Binder mutations against a CatB-related O-acetyltransferase

The target is a CatB-related O-acetyltransferase from Actinomycetes.

Target sequence: MIGDFVMIGMGVQIVGREDHALDEIGVPMLLSTWVGDRPEMGRDSVVIGCDVWIGGGATVLSGIEIGDGAVIGAGAVVTKDVDSFAIVGGSPARVIGHRFSNEDDRRKHLAIVKKLSASK

Starting minibinder sequence: SSYTITIKGPPKIKIEDGKLIINMNGKFPTKEEVEELKKKNPDYDIDIEQDKKDNTITLTISR

Backbone model:
């Protein structure tokens, strides 16, 4: 088994949620505060955990974390955080299931996966 | 195995504790930033293709 064990299908895209400020009265969108000219904010980040599978053609907006062991269905549009081991699908993506039936199995699984990642 | 991500907008990219962290900061990574990412992750082949016309980056990570 290899590193962080992420699988990502073809055509998956990461897209910024707010490249320009949305709330500057009297300032056209193109001229509003650009993301490169302001401090980094949580809404600019995407974090993808280990043992994640993102199905082909999915779109992931910035400002979210995809937890360890999560599954993103093909063509899904992810607009909110995805909990560890959650299975999500659709546009916007919604939880449709979870990997493993209980938290003990999830913890045991992740401990083994992270050990494999470290042992290279 | 390998995977490829298209990032719509310039990012800063990190890999920490098996997590891929992408910060959409609006700035294309410098050559130094790309080399540092590769140095910190020697077990992976990391390729970053920049398309400034389309404001995109294609990130490919493989072993």
């Amino acid at each position: 088994m290899i590193g962080d064990f992420v699988m990502i299908g073809m055509g998956v895209q990461i897209v910024g949620r707010e490249d320009h400020a949305l709330d500057e009265i009297g300032v056209p969108m193109l001229l509003s505060t650009w993301v490169g000219d302001r401090p980094e904010m949580g809404r600019d980040s995407v974090v993808i955990g280990c043992d994640v599978w993102i199905g082909g053609g999915a779109t992931v907006l910035s400002g979210i974390e995809i937890g360890d062991g999560a599954v993103i269905g093909a063509g899904a549009v992810v607009t909110k955080d995805v909990d560890s081991f959650a299975i999500v699908g659709g546009s916007p993506a919604r939880v449709i299931g979870h990997r493993f039936s209980n938290e003990d199995d999830r913890r045991k699984h992740l401990a083994i996966v992270k050990k494999l990642s470290a042992s290279k | 195995s390998s995977y490829t991500i298209t990032i719509k907008g310039p990012p800063k990219i990190k890999i920490e504790d098996g997590k891929l962290i992408i910060n959409m900061n609006g700035k294309f990574p410098t050559k130094e930033e790309v080399e540092e990412l590769k140095k910190k992750n020697p077990d992976y082949d990391i390729d970053i293709e920049q398309d400034k016309k389309d404001n995109t980056i294609t990130l490919t990570i493989s072993r």

All structures here are computed, and each effect is judged from the modelled interface rather than measured.

The first variant changes K to A at position 31, in a binder helix where the lysine has no lasting contact with the target. The mutation is predicted to be harmless, but it offers no gain and is not kept. The alanine also stays clear of the target, which probably explains why losing the long, charged side chain matters so little.

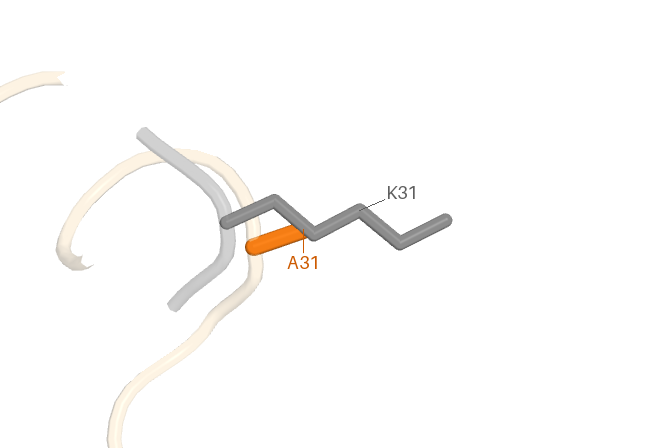
K to A at position 31, with the old side chain in gray and the new one in orange; target residues, blue in these close-ups, are too distant to appear here. These views use one predicted model apiece and draw its polar contacts as dashes; the text counts only contacts that most of the models share.

The next variant changes I to F at position 21, a strand residue that rests against the target's V47. The predicted effect is neutral, and isoleucine stays. Phenylalanine meets the same valine, so the site seems to have room for a ring but nothing more for it to reach.

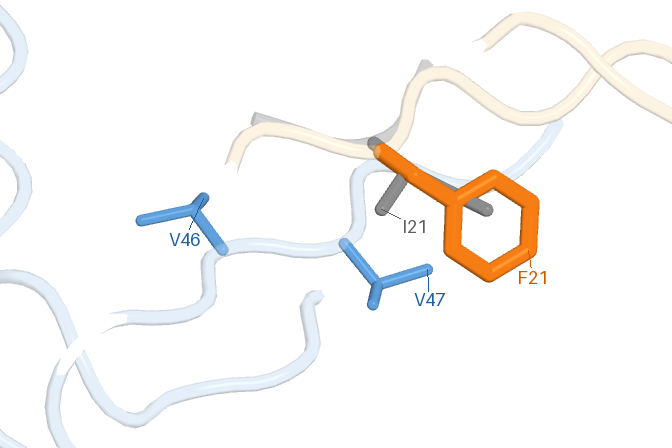
I to F at position 21, beside the target's V46 and V47.

Two strand mutations come together, I to L at position 5 and N to Y at position 23. The binder's I5 lies against the target's I8 and I14, while its N23 touches the target's E40 and hydrogen-bonds to S45. This pair is predicted to be harmless, without improving the design, and is set aside. Leucine adds the target's V12 to its neighbours, tyrosine touches E40 and S45 without the hydrogen bond, and the binder's M24 now reaches the target's S62. Small gains and losses may cancel.

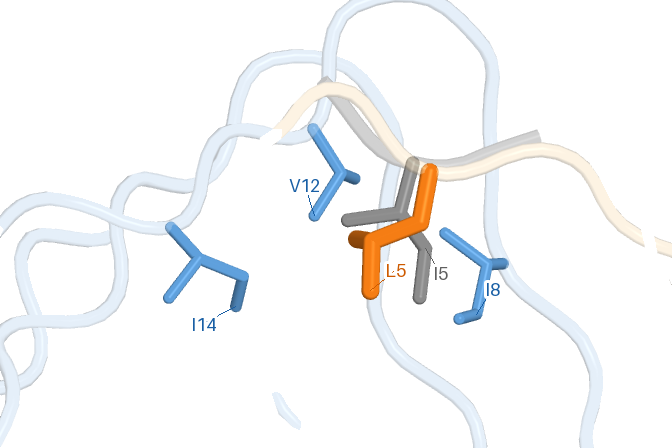
I to L at position 5, with the target's I8, V12 and I14.

Another variant alters the binder's loops, with P to L at position 10 and M to P at position 24. P10 has no regular partner, whereas M24 sits against the target's G16 and D44 and makes a backbone hydrogen bond with D44. The combination is predicted to be very harmful. The binder can no longer be placed reliably, so its new contacts are unknown. Proline lacks an amide hydrogen and restricts the backbone, which could disrupt the pairing with D44, although the mutation at position 10 may contribute.

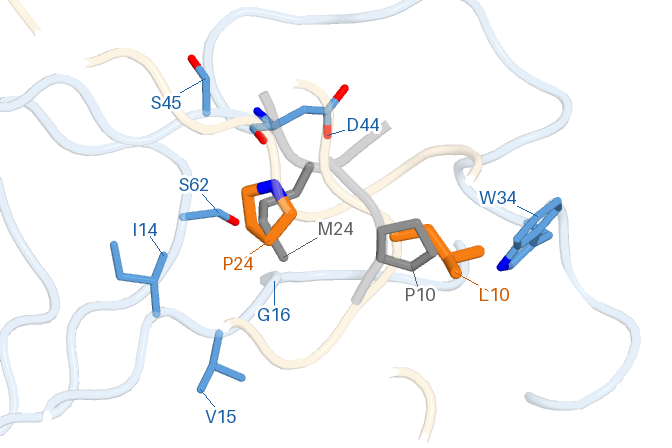
M to P at position 24 and P to L at position 10, with target residues including I14, G16 and D44.

L to F at position 20 is paired with G to P at position 26. The binder's L20, in a strand, meets the target's I48 through both packing and a backbone hydrogen bond, and its loop residue G26 only grazes the target's W34 and V35. Together the mutations are predicted to be strongly harmful, leaving no dependable model of the complex. The ring may be too bulky beside I48, or proline may forbid a loop shape that glycine allows.

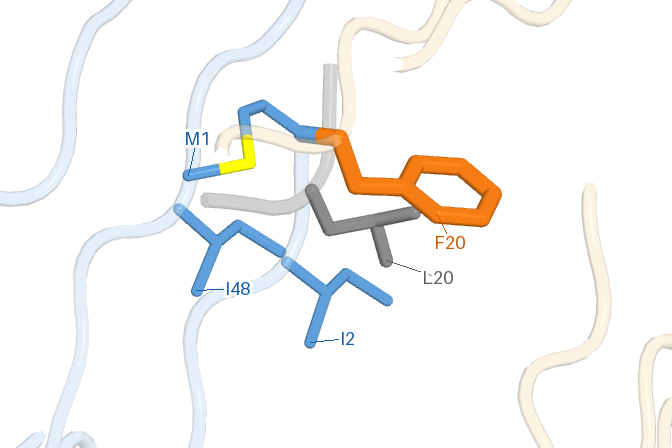
L to F at position 20, near the target's M1, I2 and I48.

The next variant combines N to Q at position 23 with M to T at position 24. In the starting design, still the best design so far, the asparagine contacts the target's E40 and S45, and the methionine its G16 and D44. The prediction is that this is harmful, and the binder's placement becomes uncertain. Since position 23 has already accepted tyrosine, the short, branched threonine is the likelier cause, though this pair cannot establish that.

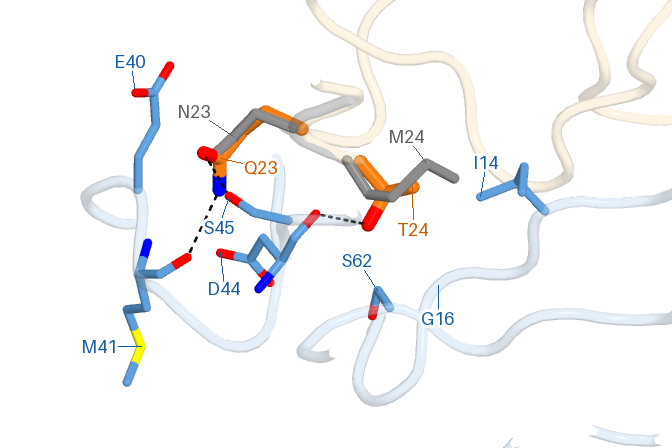
N to Q at position 23 and M to T at position 24, with target residues including G16, E40, D44 and S45.

N to F at position 25 replaces a loop residue that lightly brushes the target's V35, G36 and E40. This single mutation is predicted to be very harmful. No convincing bound arrangement emerges, and the faint original contacts do not explain so large a loss. Asparagine can adopt turn geometries that suit phenylalanine poorly, so the cause may lie in the shape of the loop.

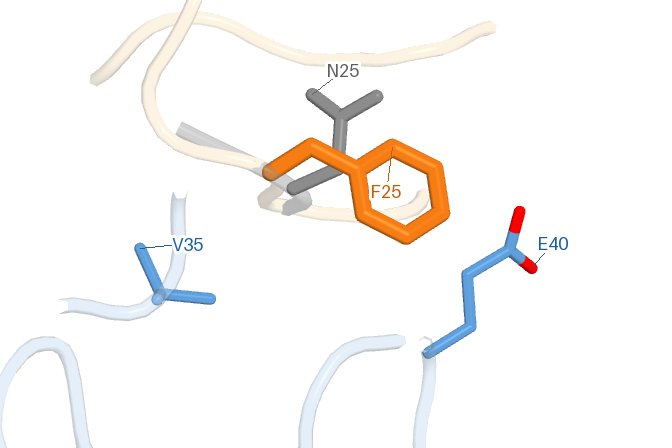
N to F at position 25, beside the target's V35 and E40.

I to L at position 5 returns, now with R to K at position 63, the end of the binder's last strand. The isoleucine contacts the target's I8 and I14, and the arginine only skims its G3. These mutations are predicted to be harmless but bring no advantage, so neither is retained. Leucine again adds the target's V12, and lysine forms a salt bridge with its D4. Position 5 appears to accept either aliphatic side chain, and a charge pair at a chain end may be too exposed to add much.

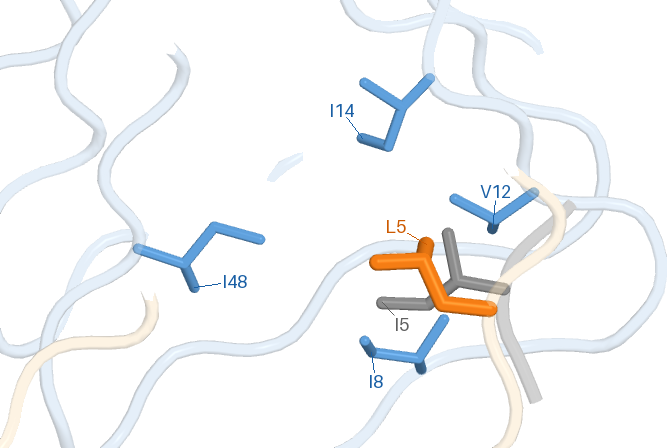
I to L at position 5, among the target's I8, V12, I14 and I48.

I to T at position 22 changes a strand residue that leans on the target's I14 and pairs its backbone with the target's V46. The predicted result is severely harmful, with no trustworthy placement of the binder. Threonine keeps the branched shape that suits a strand but is smaller and polar, which suggests that this site depends on hydrophobic bulk.

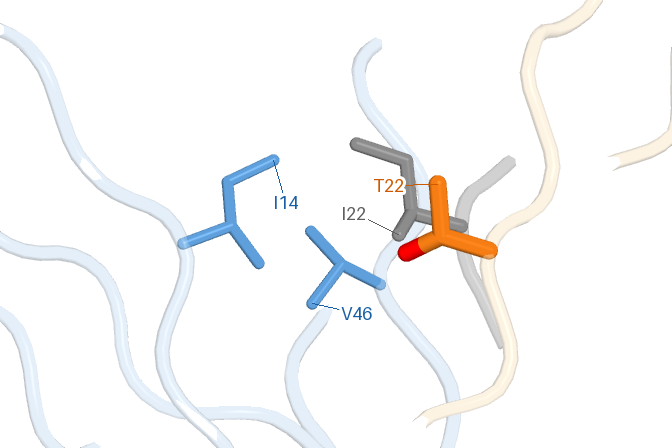
I to T at position 22, with the target's I14 and V46.

The following variant has I to E at position 5 and L to I at position 20. The binder's I5 covers the target's I8 and I14, while its L20 touches the target's I48 and bonds to that residue's backbone. The pair is predicted to be harmful. The complex is too uncertain for contacts to be read, but placing a charge on a hydrophobic patch is a plausible cost. Altered branching at position 20 could also play a part.

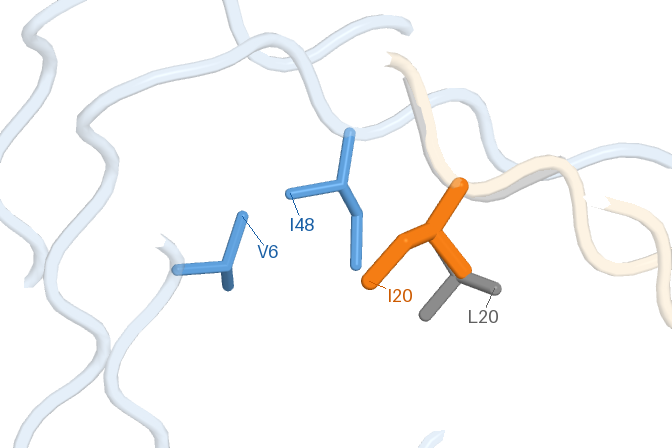
L to I at position 20, with the target's V6 and I48.

T to I at position 4 comes with F to P at position 28. In the binder's first strand, T4 makes only glancing contact with the target's I8, and the loop residue F28 has no persistent target contact. This variant is predicted to be very harmful, and it finds no well-defined position on the target. The original contacts offer little explanation. One possibility is that exchanging a large aromatic residue for proline disturbs the binder's own fold.

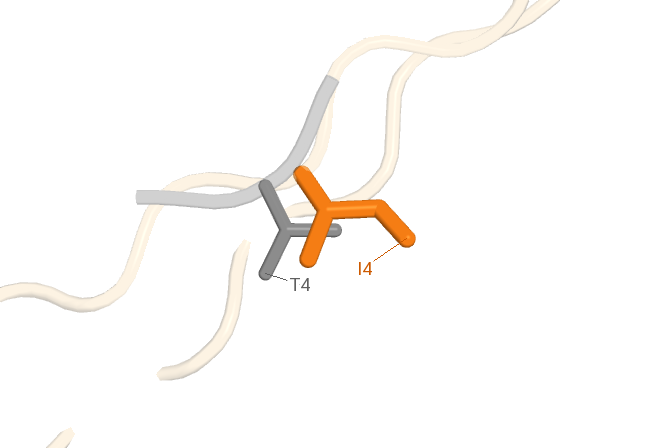
T to I at position 4, with no target residue near enough to show.

Next come Y to A at position 3 and K to L at position 27. The tyrosine, in the first strand, lies over the target's V6 and I8, while the lysine, in a loop, touches the target's G36 and hydrogen-bonds to its backbone. A harmful effect is predicted, and the binding arrangement is left unresolved. Alanine would leave the hydrophobic pair less covered, and leucine has no side-chain hydrogen bond to offer, so either mutation could be responsible.

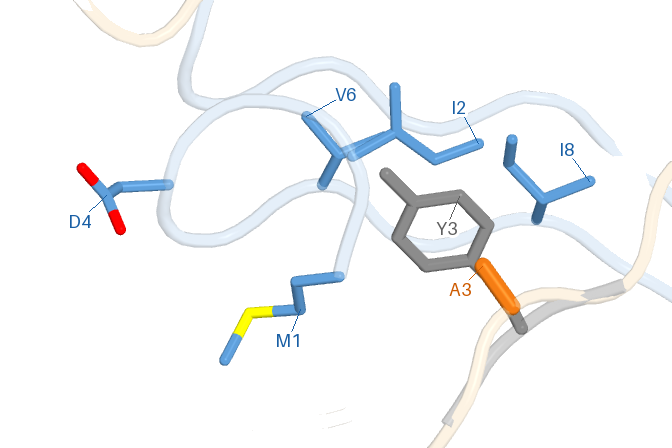
Y to A at position 3, with target residues including V6 and I8.

Y to W at position 3 is combined with K to R at position 19. The tyrosine contacts the target's V6 and I8, and the lysine, in a strand, rests on the target's V47 and forms a salt bridge with E65. The pair is predicted to be helpful, and this variant becomes the best design so far. Tryptophan touches I8 but not V6. Arginine keeps the lysine's partners, reaches the target's G49 and adds a salt bridge with D68, while the binder's N23 loses its hydrogen bond to the target's S45. Arginine's broad charged group may suit the neighbouring acids, but its share cannot be separated from that of tryptophan.

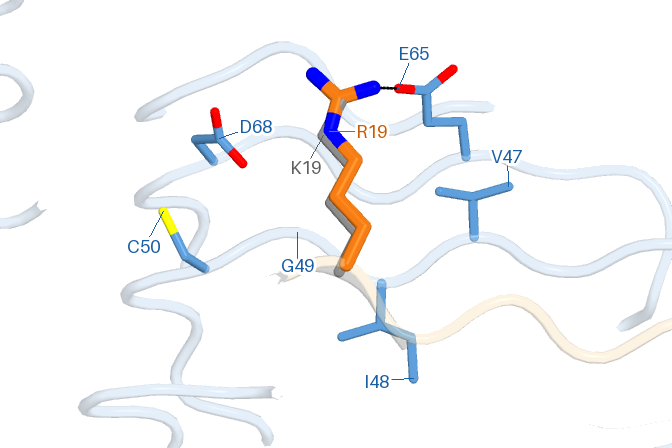
K to R at position 19, with target residues including V47, G49, E65 and D68.

On this new background, the next mutation is I to F at position 22, where the isoleucine's only steady contact is now its backbone hydrogen bond with the target's V46. The change is predicted to be helpful and is carried forward. Phenylalanine preserves that bond and presses against the target's I14 and V46, and the binder's M24 also gains contact with I14. The larger ring probably fills hydrophobic space that isoleucine leaves open.

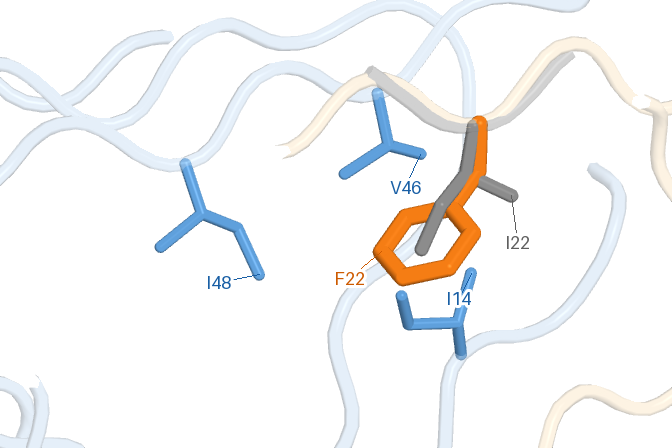
I to F at position 22, with the target's I14, V46 and I48.

F to Q at position 22 then replaces the ring that lies against the target's I14 and V46. This is predicted to be highly harmful, so phenylalanine stays. The model gives no reliable bound structure. Glutamine is longer than threonine yet also fares badly, which points to polarity as the likely problem at this nonpolar site.

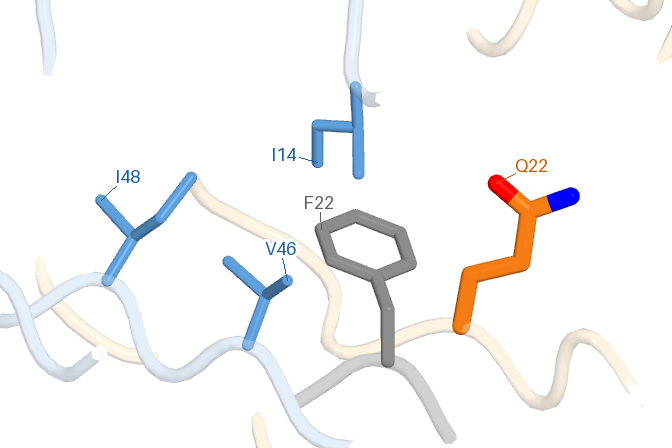
F to Q at position 22, with the variant laid onto the earlier design's pose beside the target's I14, V46 and I48.

Another variant makes N to M at position 23 and M to L at position 24. In the best design so far, N23 touches the target's E40, while M24 contacts the target's I14, G16 and D44 and pairs with the D44 backbone. The two mutations are predicted to be helpful, and both are kept. The new methionine extends across the target's E40, D44 and S45, and leucine retains the I14 contact and the backbone bond. The target's E40 also gains a salt bridge from the binder's K12 and a hydrogen bond from its N25. The benefit may come from this whole region settling more closely, and neither mutation can claim it alone.

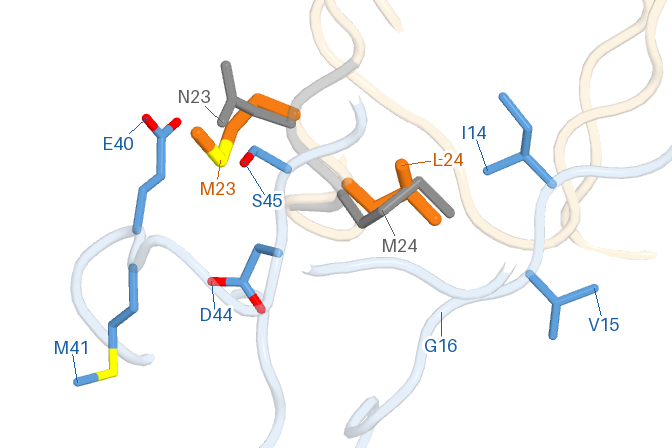
N to M at position 23 and M to L at position 24, with target residues including I14, E40, D44 and S45.

P to A at position 11 alters a loop residue with no consistent target contact. The mutation is predicted to be helpful and joins the design. Alanine makes no steady contact either. The binder's K12 stops packing against the target's E40, though their salt bridge remains, and its K27 lets go of the target's G36. These contacts do not account for the gain, which might reflect a less constrained loop.

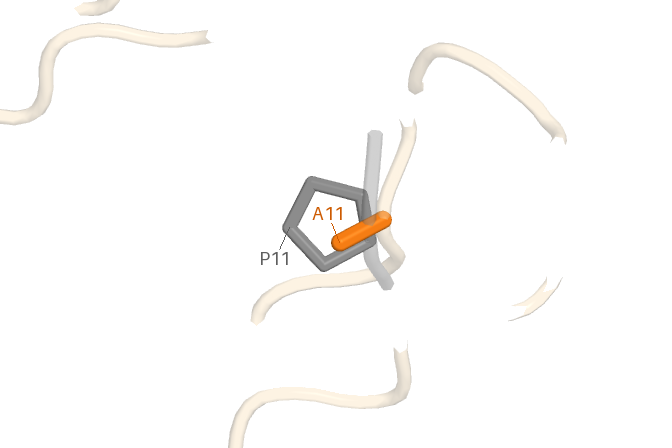
P to A at position 11, with no target residue within drawing range.

L to T at position 24 replaces a leucine that now nestles against the target's I14 and V15 and pairs with the backbone of its D44. The mutation is predicted to be very harmful, and leucine is retained. Threonine keeps the backbone pairing and adds a hydrogen bond to the D44 backbone, but the hydrophobic contacts disappear, as does the salt bridge between the binder's K12 and the target's E40. An extra polar bond apparently cannot replace the packing, in keeping with the earlier variant that had threonine here.

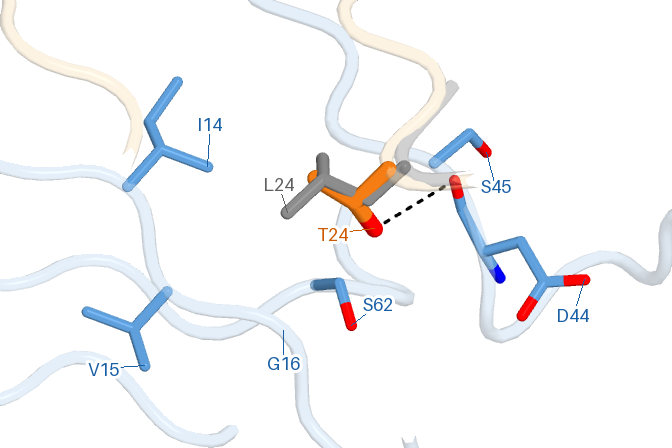
L to T at position 24, with target residues including I14, V15 and D44.

The best design overall carries Y to W at position 3, P to A at position 11, K to R at position 19, I to F at position 22, N to M at position 23 and M to L at position 24. It is predicted to be far better than the starting design, and its interface is modelled with confidence.

Final sequence: SSWTITIKGPAKIKIEDGRLIFMLNGKFPTKEEVEELKKKNPDYDIDIEQDKKDNTITLTISR

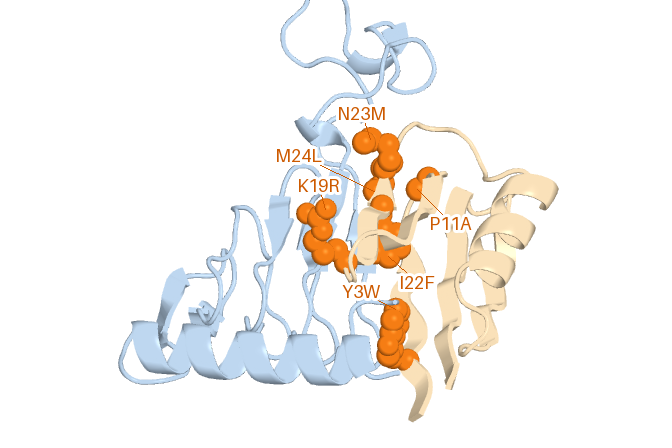
The whole final complex, with the target in pale blue, the binder in pale orange and the side chains that differ from the start as orange spheres.

The predictions favor a binder that pairs its backbone with two stretches of this target. Binder residues T6 and K8 bond along the target's V12 to I14, while binder residues L20, F22 and L24 bond to the target's I48, V46 and D44, respectively. Hydrophobic side chains accompany this pairing. The clearest preferences are phenylalanine at position 22, against the target's V46, and a nonpolar residue such as leucine at position 24, against its I14 and V15. Evidence from paired mutations supports an aromatic at position 3, isoleucine or leucine at position 5, and leucine at position 20. Position 21 accepts isoleucine or phenylalanine.

Around that core, the predictions favor methionine at position 23 and asparagine at position 25 near the target's E40, with alanine preferred to proline at position 11. Arginine fits at position 19, although its salt bridges do not persist in the final model. The changes to avoid are polar side chains at position 22, threonine at position 24 and phenylalanine at position 25. A charge at position 5 and proline at positions 24, 26 or 28 also look risky, though each appears only alongside another mutation.